# A minibinder for a Streptomyces core-binding domain

The binder covers a surface made mostly of loop. Near the target's C-terminus, a helix ends in a glycine-rich turn and leads into a nonpolar leucine and valine, with a positively charged stretch alongside. The target is a core-binding (CB) domain-containing protein from an unclassified Streptomyces, and the sequence may represent just one domain of it.

Target sequence: MAEREVSGLLVARVGSVEATAVASLPWVVLDGAGRSITPASEFLRELLACGNTPAFCRSYAFDLLRWFRFLAAVDVEWSRAKREDVRDFVLWLRTCHNPARDRRRPDAPTPGSLNARTGKPYLKSGYAPATINHAVSVLAAFYDHHLQTGQGPLVSPVPPPVP

Starting binder, 64 residues: MSIAAELARSRDNITARIARYAEAGDIESLREVRDQLRTLGVPPSHPLAQALLREVREAVDRLR

Every structure and binding outcome here is computed rather than measured. Substitutions always refer to the binder, which meets the target mainly through the first two of its three helices. Each variant is made from the running best, initially the starting design, and compared with it.

## Helices 1 and 2 along the target's loops

Q: Would I3E with Q36V hurt the binder's predicted grip on the target?

A: Yes, it is predicted to weaken binding greatly, and no reliable complex emerges. In the starting design, I3 rests against target R83, while Q36 lies on target L154 and hydrogen-bonds to the backbone of target S79 and L154. Glutamate adds charge at a packing position, and valine is short and less suited to a helix. Either could be responsible.

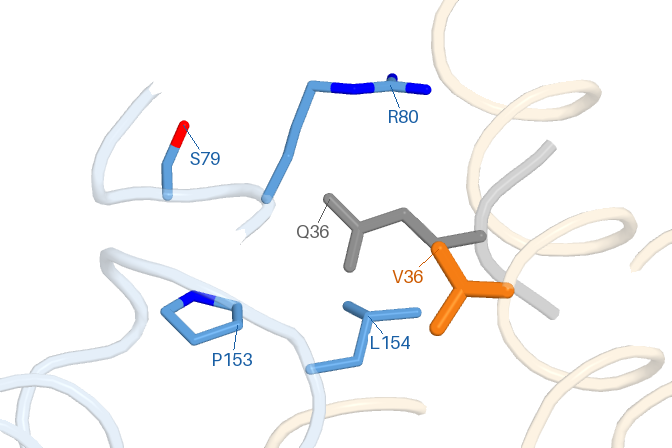
Q36V beside target S79, R80 and L154, with the old side chain gray, the new one orange and target residues blue. Only one of the repeated predictions is pictured each time, with dashes for its possible hydrogen bonds; the description keeps to bonds found in a majority of the models.

Q: If E6Y and R17F were adopted, would they be worth keeping?

A: No, predicted binding falls sharply, and the binder has no dependable placement. E6 normally touches target V155. R17 hydrogen-bonds to the backbone of target G150, Q151 and G152 and leans on target Q151 and L154. Arginine suits such a turn because it can donate to several carbonyls at once. Phenylalanine cannot, although E6Y may share the blame.

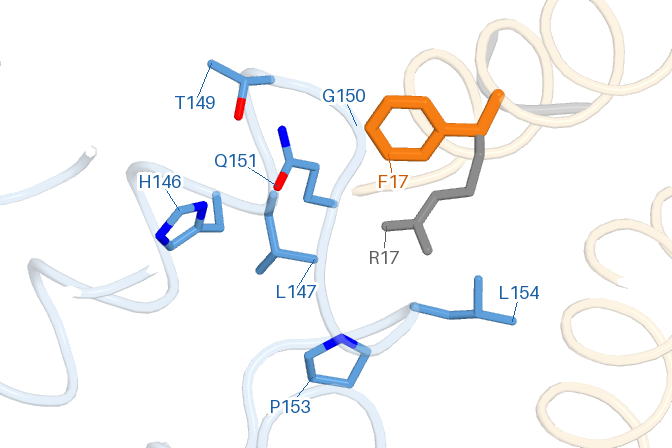
R17F, laid onto the earlier design's pose, near target G150, Q151 and L154.

Q: How would you describe the expected impact of E6K with Q36N?

A: Strongly negative, most likely, with no trustworthy arrangement of the two chains. Lysine reverses the charge at position 6, beside target V155 and not far from the positive target R83. Asparagine keeps the amide of Q36 but is one carbon shorter, so it may not reach across target L154. The two effects cannot be separated.

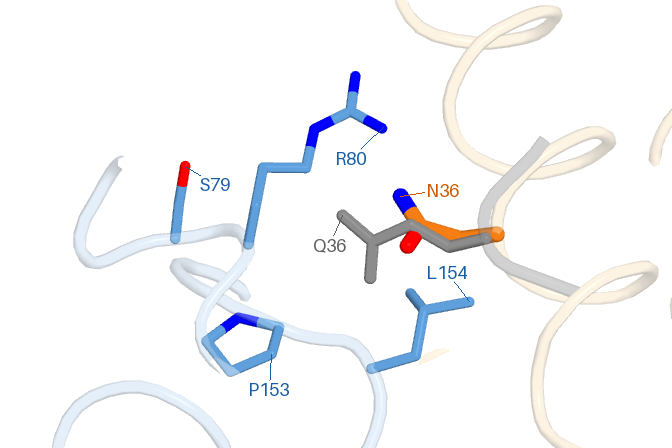
Q36N beside target S79, R80 and L154.

Q: Would the M1E, R20E variant be expected to bind less well than the running best?

A: Yes, weaker binding is predicted. E1 keeps both contacts of M1, a hydrogen bond from its backbone to target R83 and packing against target P160. On helix 1, however, R20 bonds to the backbone of target G150, whereas E20 makes no lasting contact. A carboxylate cannot donate to a carbonyl, so R20E seems the likelier cause.

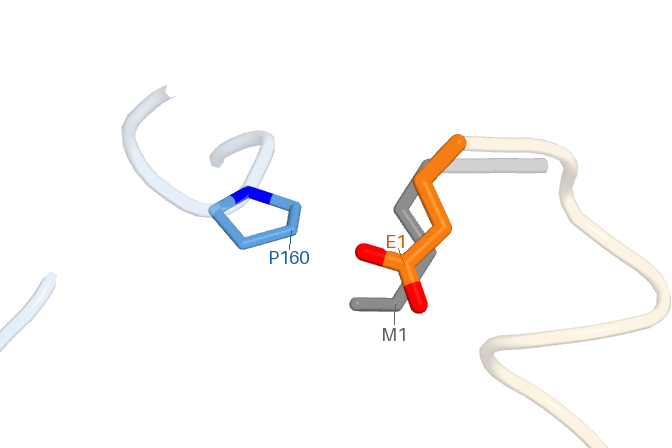
M1E next to target P160.

## The glycine-rich turn and target L154

Q: Would R17W with V33L hurt the modelled grip?

A: Yes, modelled binding is far weaker, and the docking becomes uncertain. Tryptophan has a single donor on a rigid ring, probably a poor substitute for arginine's fan of hydrogen bonds to the turn. V33, on helix 2, sits against target L154, where the larger leucine might also cause crowding.

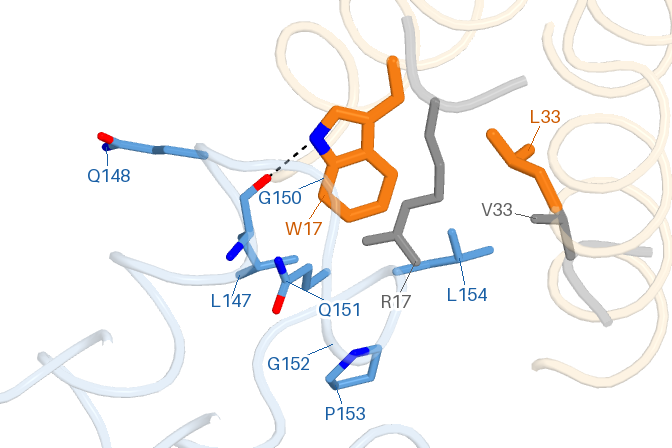
R17W and V33L near target G150, Q151, G152 and L154.

Q: Would N13D with L37I be worth keeping for the sake of predicted binding?

A: No, computed binding declines steeply, leaving no credible pose. N13 hydrogen-bonds to the backbone of target L147, at the end of a helix where free carbonyls favor a donor, which aspartate lacks. L37 contacts target L154, and isoleucine moves the branch closer to the binder's backbone. Both changes look modest, yet together they are poorly tolerated.

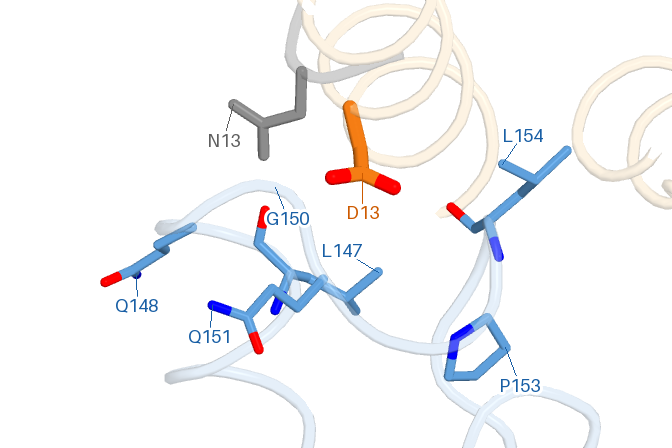
N13D, laid onto the earlier design's pose, near target L147, Q148 and G150.

Q: How would you describe the predicted impact of R17H with V33F?

A: Very negative, most likely, and the model cannot place the binder with confidence. Histidine can donate hydrogen bonds, but it is shorter than arginine and usually neutral, so it probably cannot span target G150 to G152. Phenylalanine also adds considerable bulk where V33 meets target L154.

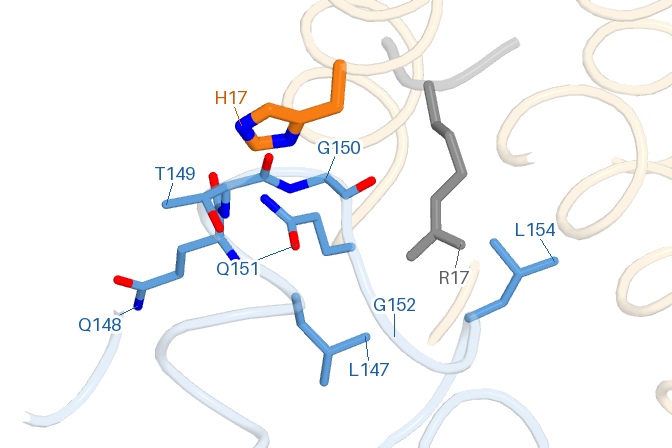
R17H facing target G150, Q151 and G152.

Q: Is the R17N, L37M variant predicted to bind less well than the running best?

A: Yes, much weaker binding is expected, with no convincing complex. Asparagine is polar but has neither the reach nor the charge that R17 brings to the turn. Methionine keeps position 37 nonpolar beside target L154 and seems the milder change, though it is not tried alone.

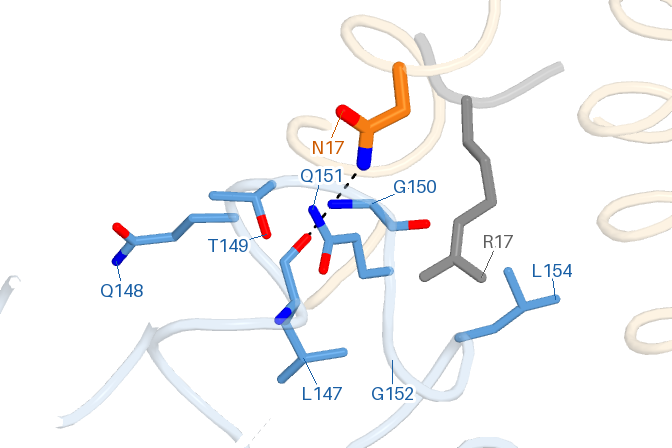
R17N near target G150, Q151, G152 and L154.

Q: Would R17E with Q36R hurt the binder's predicted hold?

A: Yes, predicted binding drops a long way, and the pose is unreliable. Glutamate offers negative charge to the turn's carbonyl oxygens, where R17 offers donors. Arginine at 36, replacing the glutamine that bonds to target S79 and L154, brings positive charge toward target R80. Both changes plausibly introduce repulsion.

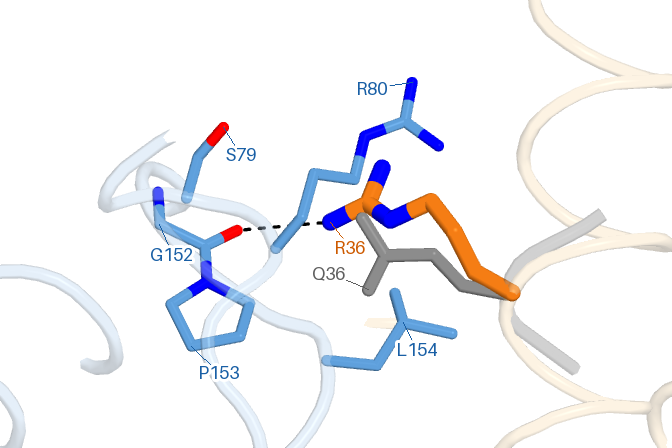
Q36R beside target S79, R80 and L154.

## The edge formed by target R80, K82 and R83

Q: If I3L and E6Q were adopted, would they be worth keeping?

A: Not especially; predicted binding barely changes. L3 rests on target R83 as I3 does. Q6 retains the contact with target V155 and adds a hydrogen bond to target R83, with no evident net benefit. Both positions appear to tolerate similarly sized replacements, and the starting design remains the running best.

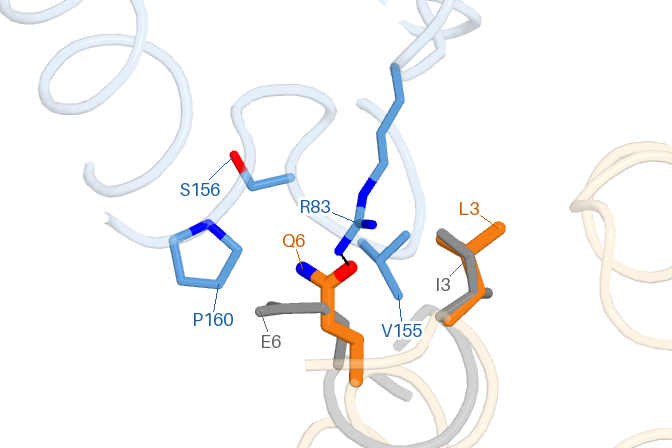
E6Q and I3L near target R83, V155 and P160.

Q: How would you describe the expected impact of M1G with Q36M?

A: Positive, most likely, and this variant becomes the running best. G1 loses the contact with target P160 but keeps the bond to target R83, which needs only the binder's backbone. M36 gives up glutamine's hydrogen bonds and lies against target R80 and L154. A long, uncharged side chain may suit this spot by covering both the leucine and the arginine's hydrocarbon stem, which the shorter valine and asparagine would struggle to do. M1G may contribute too.

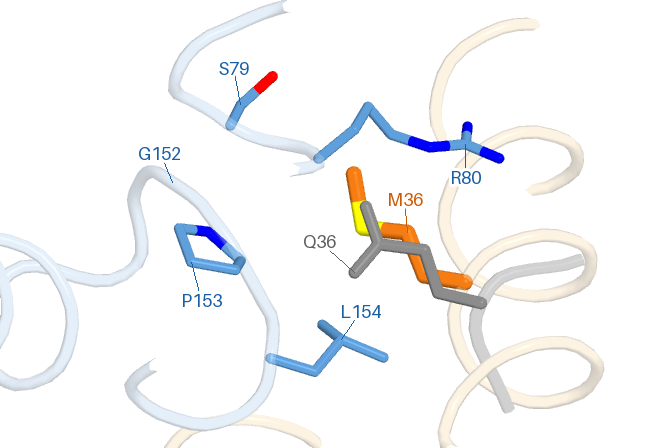
Q36M beside target S79, R80 and L154.

Q: Would the M36R, T39R variant be expected to bind less well than the running best?

A: Yes, weaker binding is predicted. R36 still touches target L154 and bonds to the backbone of target S79, but it replaces methionine's packing on target R80 with a close approach of like charges. The backbone of T39, on helix 2, bonds to target K82, whereas R39 has no stable contact. New contacts from N13 to target L147 and from R17 to target P153 do not compensate. This basic edge seems to disfavor added positive charge.

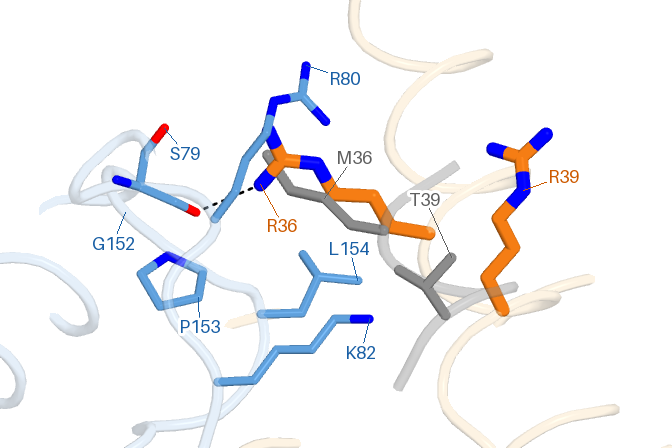
M36R and T39R near target S79, R80, K82 and L154.

Q: Would I3L with R64A hurt the modelled grip?

A: No, modelled binding should hold steady. Leucine again takes over isoleucine's contact with target R83, and position 64, at the binder's C-terminus, makes no lasting contact in either form. R17 stops packing against target L154 without apparent cost. Neither substitution is carried forward from this variant.

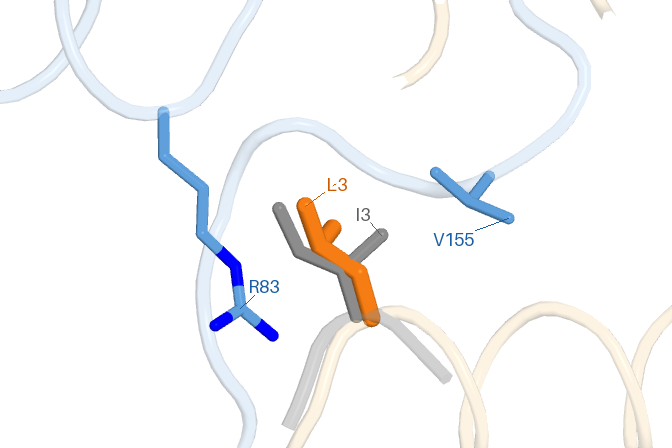
I3L near target R83 and V155.

Q: Would E32K with D35E be worth keeping for the sake of predicted binding?

A: No, computed binding declines. In the running best, E32 and D35 on helix 2 only graze target R80. The longer E35 forms a salt bridge with it, and R17 gains a bond to the backbone of target P153, so the contacts alone do not explain the decline. K32 also just brushes target R80, but the charge reversal may be felt at a distance.

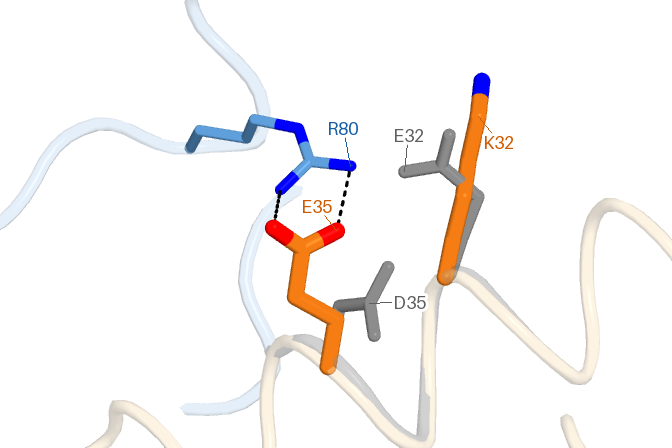
D35E and E32K beside target R80.

## Helix 1 and positions away from the contact surface

Q: How would you describe the predicted impact of R17E with L53Y?

A: Heavily negative, most likely, with no secure placement of the binder. Glutamate cannot reproduce the bonds from R17 to target G150, Q151 and G152. L53, on helix 3, has no steady contact with the target, which points toward R17E, although tyrosine could disturb the binder's own fold.

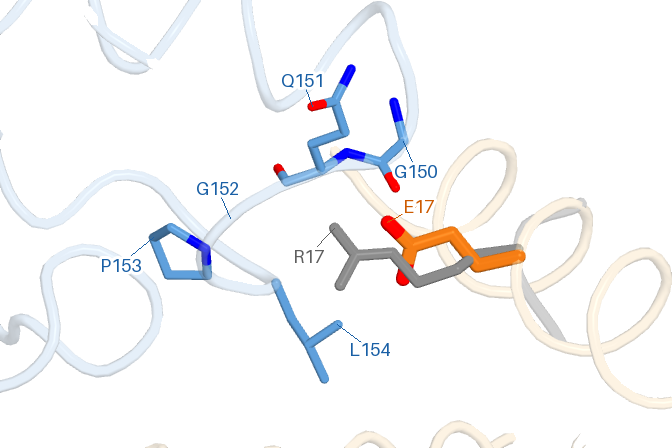
R17E, laid onto the earlier design's pose, facing target G150, Q151 and G152.

Q: Is the I3L, L7F variant predicted to bind less well than the running best?

A: No, better binding is expected, and this variant becomes the running best. F7 packs against target V155 as L7 does, but with a broader nonpolar face, and L3 shifts from target R83 to target V155. The gain comes despite E6 leaving target V155 and S10 losing a bond to the backbone of target L154. Both earlier variants containing I3L are about neutral, so the ring is the likelier contributor, though the pair may cooperate.

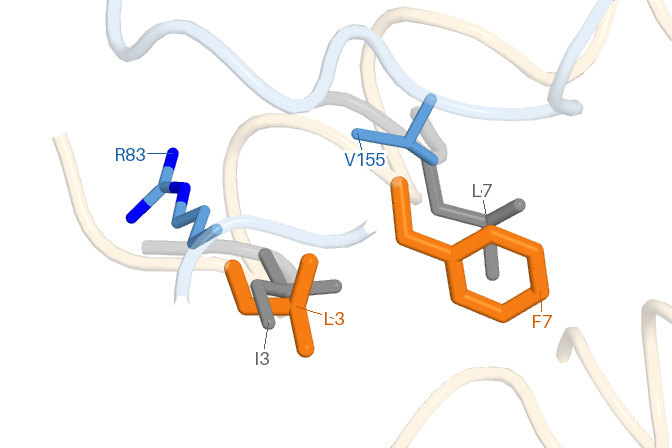
I3L and L7F near target R83 and V155.

Q: Would S10Q with H46N hurt the binder's predicted grip?

A: No, the predicted grip improves, and both substitutions are kept. S10 only skims target L154 and V155, while the longer Q10 settles against target L147 and V155, apparently filling space between them. R17 loses its packing on target L154. Position 46, in a loop, has no steady contact before or after, so S10Q is the more direct explanation, though an indirect effect of H46N remains possible.

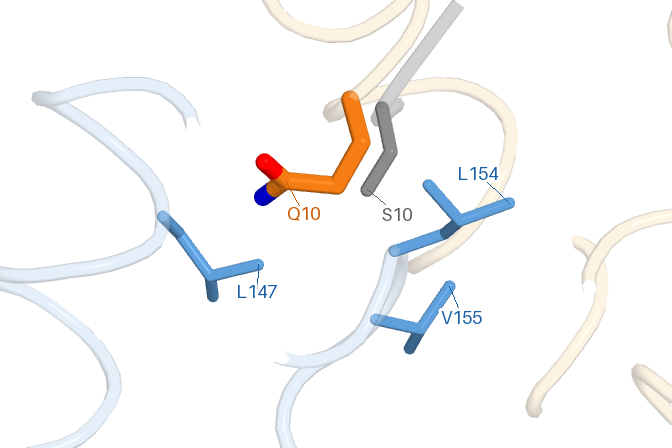
S10Q among target L147, L154 and V155.

## What this target wants from a binder

The best design overall carries M1G, I3L, L7F, S10Q, Q36M and H46N. It is predicted to bind far better than the starting design, and its interface is modelled with confidence.

Final binder: GSLAAEFARQRDNITARIARYAEAGDIESLREVRDMLRTLGVPPSNPLAQALLREVREAVDRLR

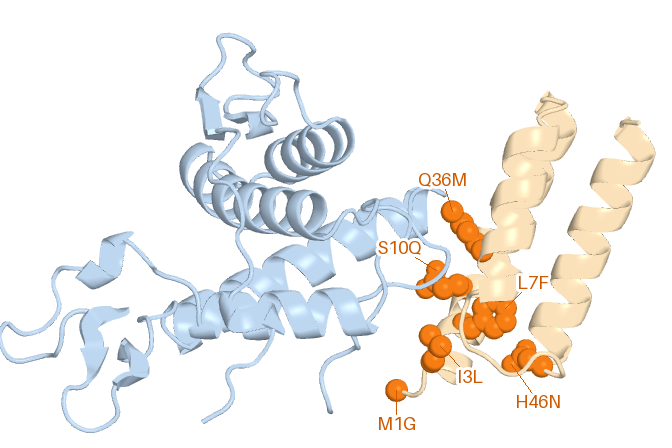
The whole final complex, with the target pale blue, the binder pale orange and side chains that differ from the start as orange spheres.

The predictions favor long hydrogen-bond donors at the target's glycine-rich turn: binder R17 for the backbone of target G150 to G152, and binder R20 for target G150. Every variant replacing R17 fares far worse, although each also carries a second substitution.

They also favor nonpolar cover for the loop that follows. Binder I14, M36 and L37 surround target L154, binder F7 and L40 meet target V155, and binder Q10 spans target L147 and V155. Position 36 appears to need length without positive charge. At the edge, the backbones of binder G1 and T39 bond to target R83 and K82, respectively, and binder E6 rests on target P160.

On the evidence of these paired substitutions, the predictions argue against acidic residues at binder positions 13, 17 and 20, short side chains at 36, extra bulk at 33, and added positive charge facing target R80, K82 and R83.